# Designing an antibody Fv against a Flavobacteriaceae alpha-glucosidase

Target alpha-glucosidase (residues written without a prefix): MDESRILNSKMGEYITTARRSKNDWFVGSVMNQKGGVLDIDLNFLEEGKIYEVTFYEDTPETDCKTNPPEAYQIRKAKVKKGDVIKANMAPGGGHCMWIKSE

Starting Fv (heavy chain H: and light chain L:, each numbered sequentially): VH: QVQLVQSGAEVKKPGSSVKVSCKSSGGGSFFEAISWVRQAPGQGLDWMGGIIIQVRLPAYAQKFQGRVTISADIFSNTAYMELNSLTSEDTAVYFCARTHFFLPDNGNEVWGQGTTVTVSS VL: QSALTQPPAVSGTPGQRVTISCSGSDSKVENYSYNWYQQFPGTAPKLLIYSGDDRDSVVPDRFSGSKSGTSASLAISGLQSEDEAEYYCAALPHFYFQYVFGGGTQLTVL

Structure prediction before any mutation:
Amino acid sequence: MDESRILNSKMGEYITTARRSKNDWFVGSVMNQKGGVLDIDLNFLEEGKIYEVTFYEDTPETDCKTNPPEAYQIRKAKVKKGDVIKANMAPGGGHCMWIKSE
Amino acid sequence: QVQLVQSGAEVKKPGSSVKVSCKSSGGGSFFEAISWVRQAPGQGLDWMGGIIIQVRLPAYAQKFQGRVTISADIFSNTAYMELNSLTSEDTAVYFCARTHFFLPDNGNEVWGQGTTVTVSS
Amino acid sequence: QSALTQPPAVSGTPGQRVTISCSGSDSKVENYSYNWYQQFPGTAPKLLIYSGDDRDSVVPDRFSGSKSGTSASLAISGLQSEDEAEYYCAALPHFYFQYVFGGGTQLTVL
């Protein structure tokens, strides 16, 4: 029933996966100690639908070496098929989108 | 059926290093990670770090950052954990486990038999 | 460093239902998923419950998990002598490859 896809990856540097549980999508990215920004294309979403996304994001204060789980932010937005999300990640950091159909 | 087989017990002197191997008998998916967890005598479980196998992307617990190196050889289906600058406090059983690196999880977690590392002078 | 607190010991008699608690010390733990593990002496931990309340396929249904806010519970109904073991919770963040284990709970079956 549930579905998993690799959206993008680069050996030793990063991986972005999308996983569907029932009607929700979870998009997770992990990056190496260089950190950086990834563009995440939401082309896997269903055409013609609007989704609410909850972002779990690193901040400029995030440092996975000193206090990794504590320094992040949560924000919400609307997205649709084809939107491109910029995921900014601290060194060794992460990024998550919980995407719900409305 | 997937099994994880770890290298044998080791006795080490303080200041040296140890490298423990963890070989998978079955193929993995891109969603697999190998985690390393240790347990000192009479103590609880202590996550050291892990590696996302298919992209060789390691992650480390802050406690071990700088002392541990986790790597993998995809062709031999083997992950490695190397711990440097050993002290007697590193005496423990070291486990590897096949886990997901991202949720939601599907279960299917498999653990190795453990590798006893004894650090004594 | 116990972001997760478990009672060090619980006990029960055969046939009873026991619960083992696991609670986080800060508000961000509510964004975590929880696993439960059983461990017998000299052996590797065994996954019982993942994602808070999903039971691993080989685990009897008398084991169940639940989550409320920053805490999780493992319940064992119809307690049996072979359930005597150490039990660990682990919290897994939704967006970091990190694990945090609780301190463990020794279950004694009287």

All structures and binding effects here are computed predictions that only experiments could confirm.

## The light-chain loops and CDR-H3

Trial 1. What is the effect of L:Y32F plus L:Y96M on binding?

Prediction: Positive. In CDR-L1, L:Tyr32 has no stable partner, whereas L:Phe32 rests against target Tyr72. In CDR-L3, L:Met96 gives up the tyrosine's hydrogen bond to Asp58 and its contacts with Pro69, Gly93 and Gly94, reaching Gly28 and Ser29 instead. A flexible, nonpolar side chain may suit that strand, though neither change can be credited alone. Both enter the running best.

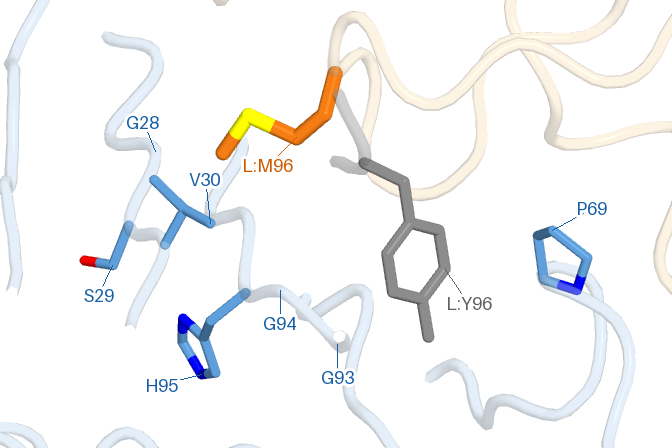
L:Y96M near Gly28, Ser29, Pro69 and Gly94, with the old side chain gray, the new one orange and target residues blue. Dashes in these pictures mark polar contacts in a single prediction; the discussion ignores those that don't recur across predictions.

Trial 2. Does L:M96H weaken binding?

Prediction: Yes, it does. Histidine leaves Gly28 and Ser29 and behaves much like the original tyrosine, hydrogen bonding to Asp58 and touching Pro69 and Gly93. That bond seems a poor exchange for the arrangement methionine allows, and L:Met96 stays.

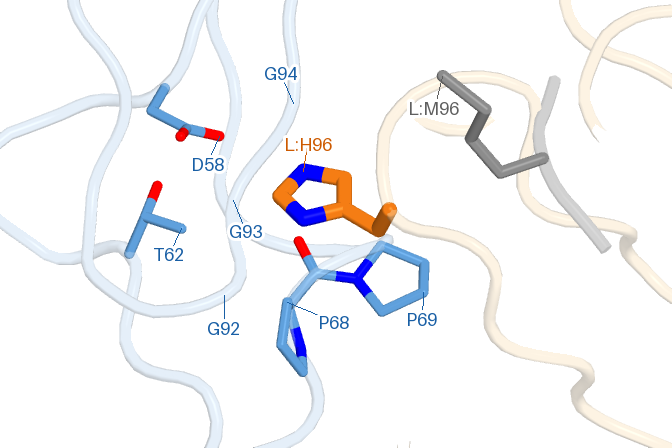
L:M96H near Asp58, Pro69 and Gly93, with the old binder overlaid on the new pose.

Trial 3. If you tried H:H100E with L:Q98H, what outcome would you anticipate?

Prediction: A decline. In CDR-H3, glutamate turns simple contact with Arg19 into a salt bridge. In CDR-L3, histidine only grazes Gly92, whose backbone the glutamine hydrogen bonds. The salt bridge may not repay that loss and the cost of desolvating a charge. Neither change is kept.

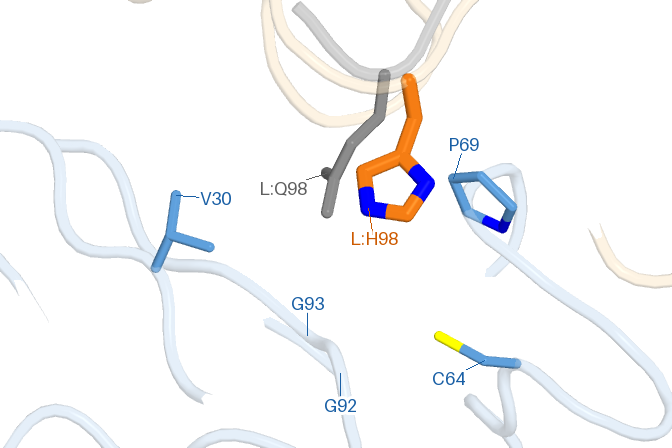
L:Q98H with Pro69, Gly92 and Gly93.

## CDR-H2 and the light-chain aromatics

Trial 4. What is the effect of H:L57Q together with H:D105S?

Prediction: Strongly negative. H:Leu57 in CDR-H2 nestles among Glu13, Tyr14, Val30, Met31 and Asn32; glutamine leaves this site to hydrogen bond with Gln33 and touch Gly92. Serine removes the CDR-H3 salt bridge to Arg19. The Fv shifts, and H:Val55 loses its backbone hydrogen bond to Gly12. Lost nonpolar packing and lost charge pairing could both contribute.

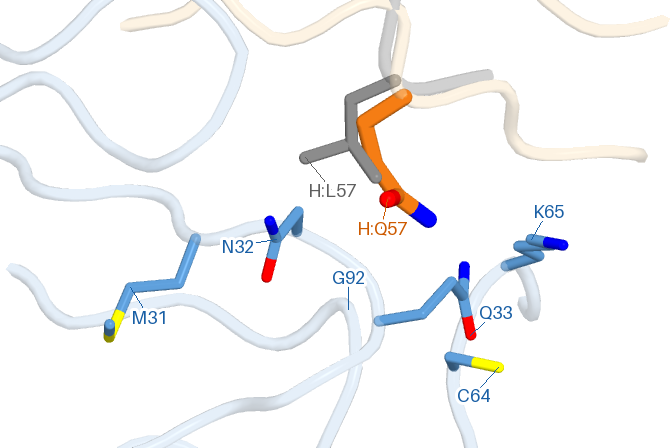
H:L57Q near Asn32, Gln33 and Gly92, with the old binder overlaid on the new pose.

Trial 5. Do H:Q54R and L:F32V weaken binding?

Prediction: No, binding looks unaffected. H:Gln54 only brushes Met11, while arginine lies against Ile6. The short L:Val32 hardly reaches Tyr72, which the phenylalanine contacts. A gain may offset a loss, or both may matter little. The running best stands.

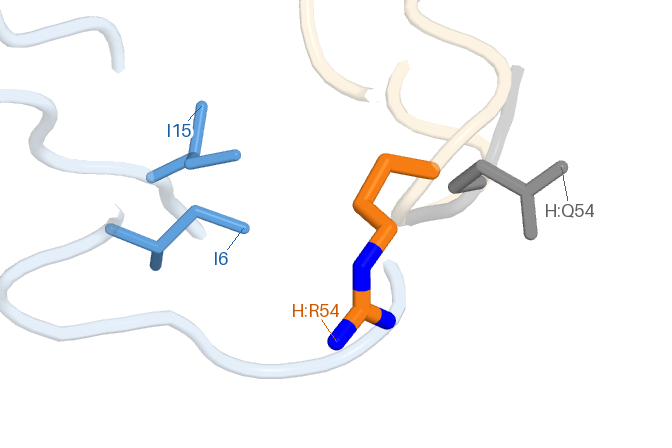
H:Q54R beside Ile6 and Ile15.

Trial 6. What would you expect from L:F95K?

Prediction: A decline. This CDR-L3 ring sits against Tyr56 and Cys96. Lysine instead hydrogen bonds to the Pro69 backbone, and L:Pro93 loses its own contact with that proline. A flexible, charged side chain is probably a poor cover for the largely nonpolar surface the ring vacates.

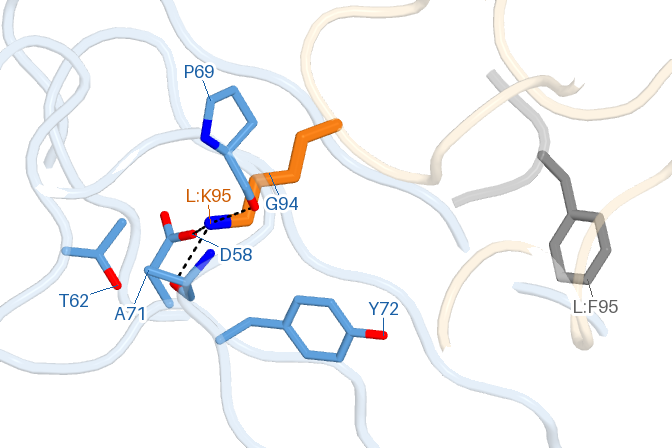
L:F95K near Asp58, Pro69 and Tyr72, with the old binder overlaid on the new pose.

Trial 7. How does L:F32R affect binding?

Prediction: Very negatively. Arginine scarcely meets Tyr72, the Fv moves, and H:Phe102 no longer leans on Arg19. Valine also gives up most of the Tyr72 contact in trial 5, with no net penalty for that pair, so arginine's charge or length is the likelier problem.

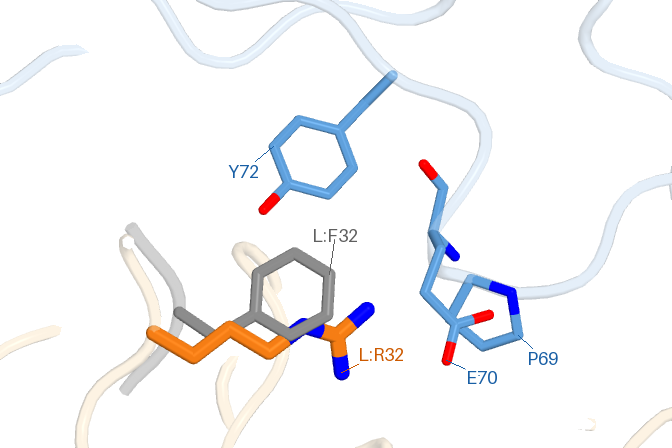
L:F32R with Pro69, Glu70 and Tyr72.

## CDR-L3 and the heavy-chain loops

Trial 8. Does combining H:F102K with L:M96Q weaken binding?

Prediction: Yes, severely. H:Phe102 in CDR-H3 lies across Arg19, Phe26, Val27, Gly28 and Cys96, and L:Met96 covers Gly28 and Ser29. With both changed, the Fv cannot be placed reliably, so its new contacts are unknown. Plausibly, this mostly nonpolar patch cannot accommodate a charge and an amide together.

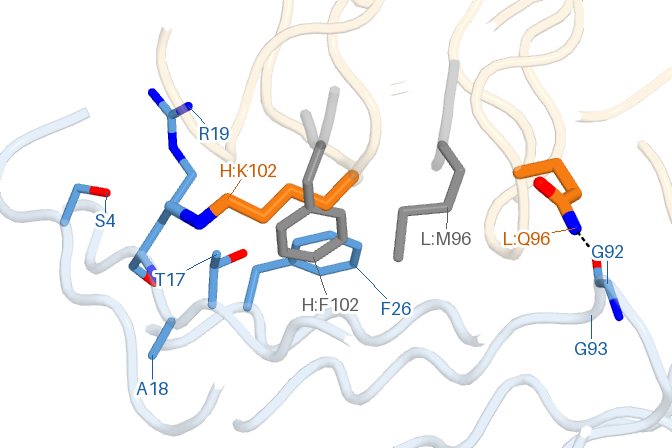
H:F102K and L:M96Q with Thr17, Arg19, Phe26 and Gly92.

Trial 9. If you made H:V55Y and L:F95Y, what would you anticipate?

Prediction: A large decline. H:Tyr55 keeps valine's Gly12 backbone bond and Ile15 contact while adding Ile6 and Ser9, but nearby H:Arg56 loses Met11 and H:Leu57 loses Val30. The ring at L:95 moves from Tyr56 and Cys96 to Gly93 and Gly94. Extra bulk in CDR-H2, a hydroxyl that resists burial, or both could be responsible.

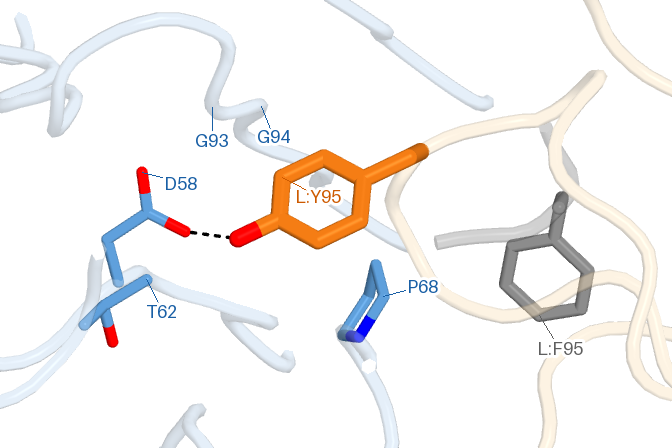
L:F95Y near Asp58, Gly93 and Gly94, with the old binder overlaid on the new pose.

Trial 10. What is the effect of H:D105S plus L:V100K?

Prediction: Negative. Serine again removes the salt bridge to Arg19. In CDR-L3, lysine forms a different one with Glu70, replacing valine's contact with Pro69. Salt bridges are apparently not interchangeable, although the paired changes leave the source of the penalty open.

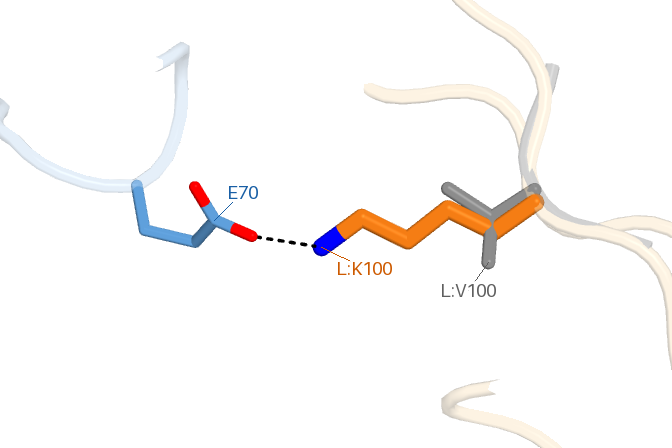
L:V100K beside Glu70, with the old binder overlaid on the new pose.

Trial 11. Does L:H94P weaken binding?

Prediction: Yes, greatly. L:His94 touches Tyr56, Gly94 and His95, and hydrogen bonds to Asp58 and the Gly94 backbone. Proline keeps only Tyr56, and the Fv repositions. Proline cannot donate hydrogen bonds and restricts the backbone, so it may reshape CDR-L3. The running best still carries only the changes from trial 1.

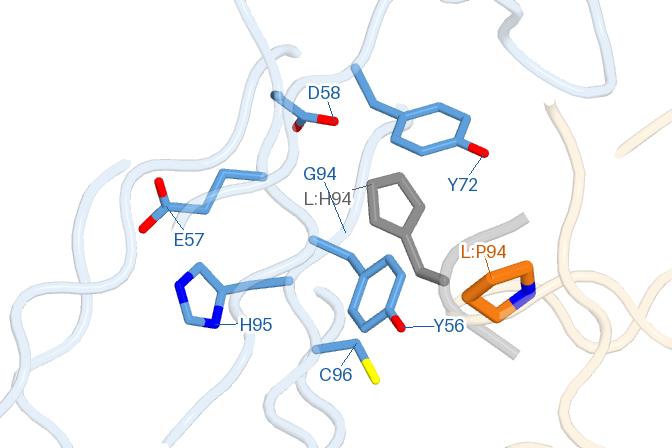
L:H94P among Tyr56, Asp58, Gly94 and His95.

## The heavy chain on the target's strands

Trial 12. What outcome would you expect from H:F101W?

Prediction: An improvement. Tryptophan keeps this CDR-H3 position's contacts with Ile15 and Thr17 and extends to Gly28 and Val30. Glycine has no side chain, so it probably leaves a hollow that the larger ring system fills. The change joins the running best.

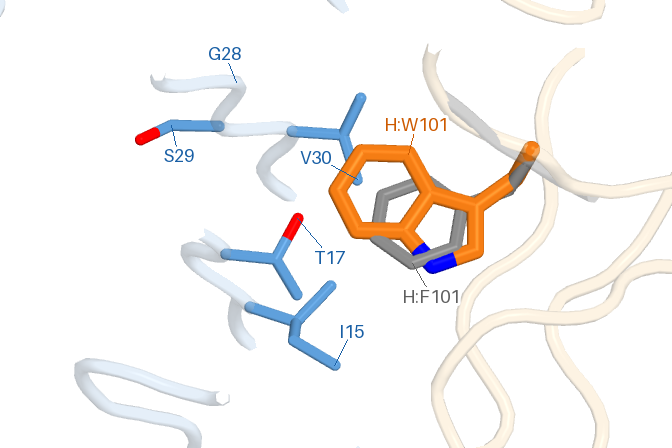
H:F101W with Ile15, Thr17, Gly28 and Val30.

Trial 13. What is the effect of H:F31W?

Prediction: Negative. In CDR-H1, either ring meets Ser4, Arg5, Ile6 and Thr17, so the extra bulk finds no new partner. Framework residue H:Ile74 loses touch with Met11, but the contacts offer no clear explanation. H:Phe31 stays.

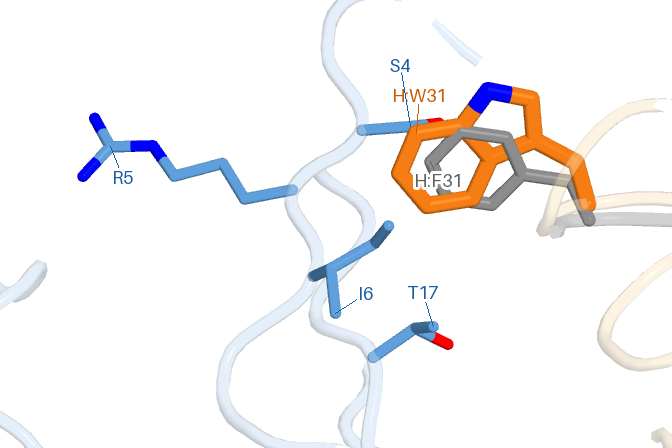
H:F31W beside Ser4, Arg5, Ile6 and Thr17.

Trial 14. Do H:F31Y and H:L57R weaken binding?

Prediction: No, it looks about the same. H:Tyr31 holds none of the phenylalanine's contacts steadily. H:Arg57 leaves Glu13, Tyr14 and Val30, lies along Asn32 and Gln33, and hydrogen bonds to the backbones of Met31, Gly92 and Gly93 as the Fv shifts. Arginine is well suited to backbone carbonyls, and these bonds may compensate for the lost packing. Neither change is carried forward.

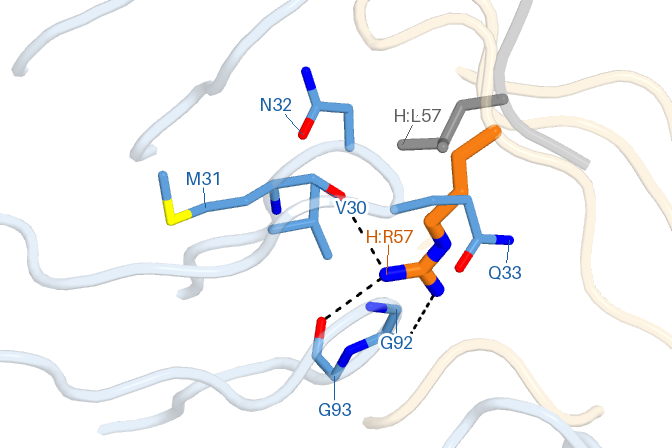
H:L57R near Met31, Gly92 and Gly93, with the old binder overlaid on the new pose.

Trial 15. If you tried H:F102L, what would you anticipate?

Prediction: An improvement. Leucine retains the backbone hydrogen bond to Arg19 and the contacts with Phe26, Val27 and Gly28, but no longer presses against Arg19 or Cys96. L:Phe95 now reaches Phe26 and Trp98, while L:Met96 withdraws from Gly28 and Val30. The smaller, still nonpolar side chain seems to make room for the light-chain ring. The running best takes this change.

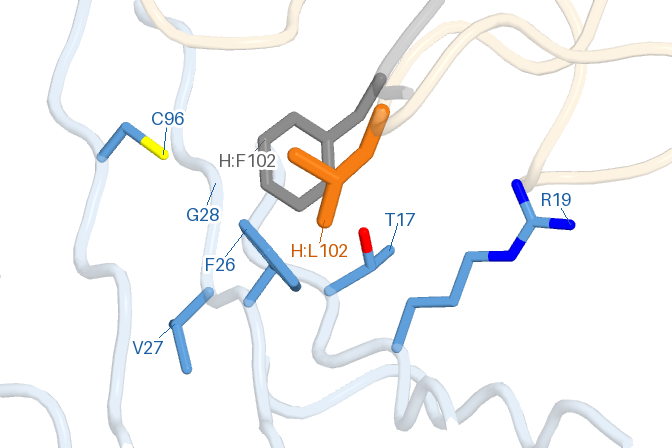
H:F102L among Arg19, Phe26, Val27, Gly28 and Cys96.

## Around target Tyr56 and the Met11 loop

Trial 16. What is the effect of L:H94P on this running best?

Prediction: Strongly negative. Here L:His94 rests on Tyr56 and Tyr72 without its earlier hydrogen bonds. Proline again keeps only Tyr56, the Fv moves, and H:Val55 loses its bond to Gly12. A large penalty with or without histidine's hydrogen bonds points toward loop shape or packing as the cause.

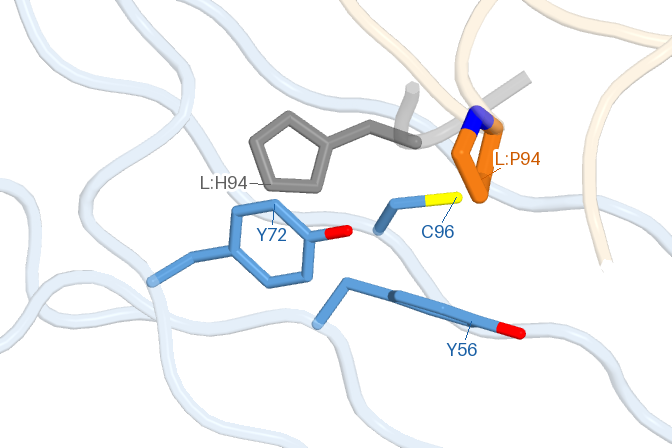
L:H94P with Tyr56, Tyr72 and Cys96.

Trial 17. Does H:L57F weaken binding?

Prediction: Yes, sharply. Leucine fits against Gly12, Glu13, Tyr14, Ile15, Val30 and Asn32. Phenylalanine keeps only Asn32 and turns toward Gln33 and Gly92; the Fv shifts and the H:Val55 backbone bond breaks. The ring probably fits leucine's niche poorly and, unlike arginine, cannot compensate with hydrogen bonds.

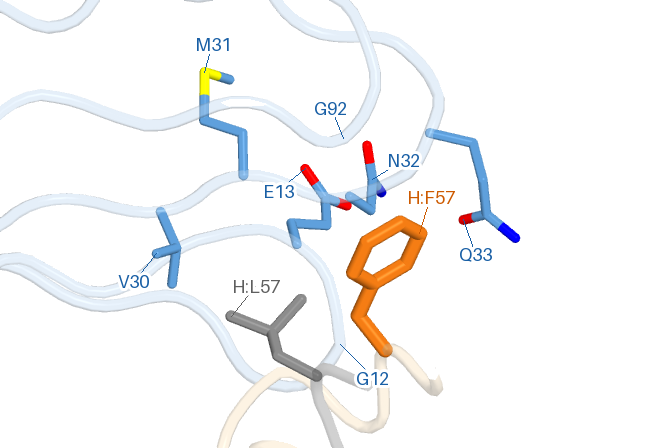
H:L57F near Glu13, Val30, Asn32, Gln33 and Gly92.

Trial 18. What would you expect from H:R56K?

Prediction: Essentially no change. Both side chains lie against Met11, suggesting that either long, positively charged residue serves at this CDR-H2 position. The running best keeps arginine.

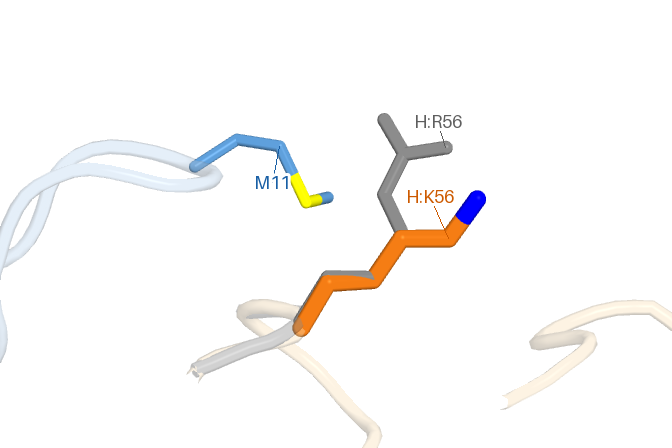
H:R56K beside Met11.

## The interface as a whole

The best design overall carries L:Y32F, L:Y96M, H:F101W and H:F102L, and is predicted to bind far better than the starting Fv.

Final sequence: VH: QVQLVQSGAEVKKPGSSVKVSCKSSGGGSFFEAISWVRQAPGQGLDWMGGIIIQVRLPAYAQKFQGRVTISADIFSNTAYMELNSLTSEDTAVYFCARTHWLLPDNGNEVWGQGTTVTVSS VL: QSALTQPPAVSGTPGQRVTISCSGSDSKVENFSYNWYQQFPGTAPKLLIYSGDDRDSVVPDRFSGSKSGTSASLAISGLQSEDEAEYYCAALPHFMFQYVFGGGTQLTVL

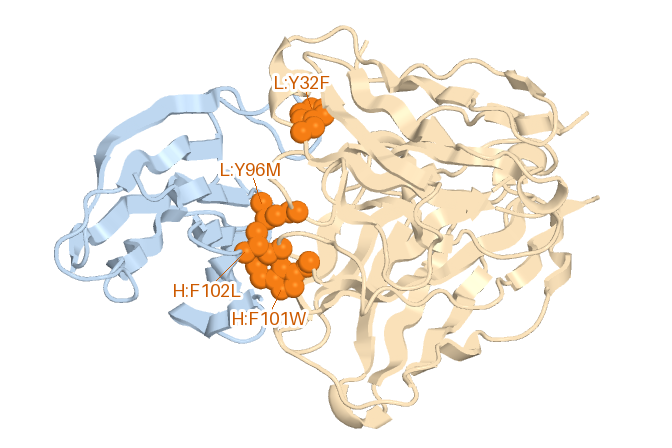
The final complex, with the target pale blue, the binder pale orange and side chains that differ from the start as orange spheres.

The predictions favor well-fitted nonpolar side chains on the target's strands. In CDR-H3, that means tryptophan at H:101, spanning Ile15, Thr17, Gly28 and Val30, and leucine at H:102, apparently leaving space for L:Phe95 against Phe26 and Trp98. Polar contacts accompany this packing: Arg19 engages H:Asp105 and the backbones of H:Leu102 and H:Leu103, while Gly12 pairs with the H:Val55 backbone.

Around that core, they favor phenylalanine at H:31, leucine at H:57 and histidine at L:94, although H:Tyr31 with H:Arg57 is a comparable alternative in a shifted pose. L:Phe32 and L:Met96 help as a pair, even though methionine ends without a steady target contact. H:56 accepts arginine or lysine.

The changes predicted to cost most on their own are proline at L:94, arginine at L:32 and phenylalanine at H:57. Lysine at L:95, histidine at L:96 and tryptophan at H:31 are also disfavored, as are both pairs that remove H:Asp105. Making H:102 and L:96 polar together, or placing tyrosines at both H:55 and L:95, is strongly disfavored. Across these trials, trading nonpolar packing for a new hydrogen bond or salt bridge at best breaks even in predicted binding.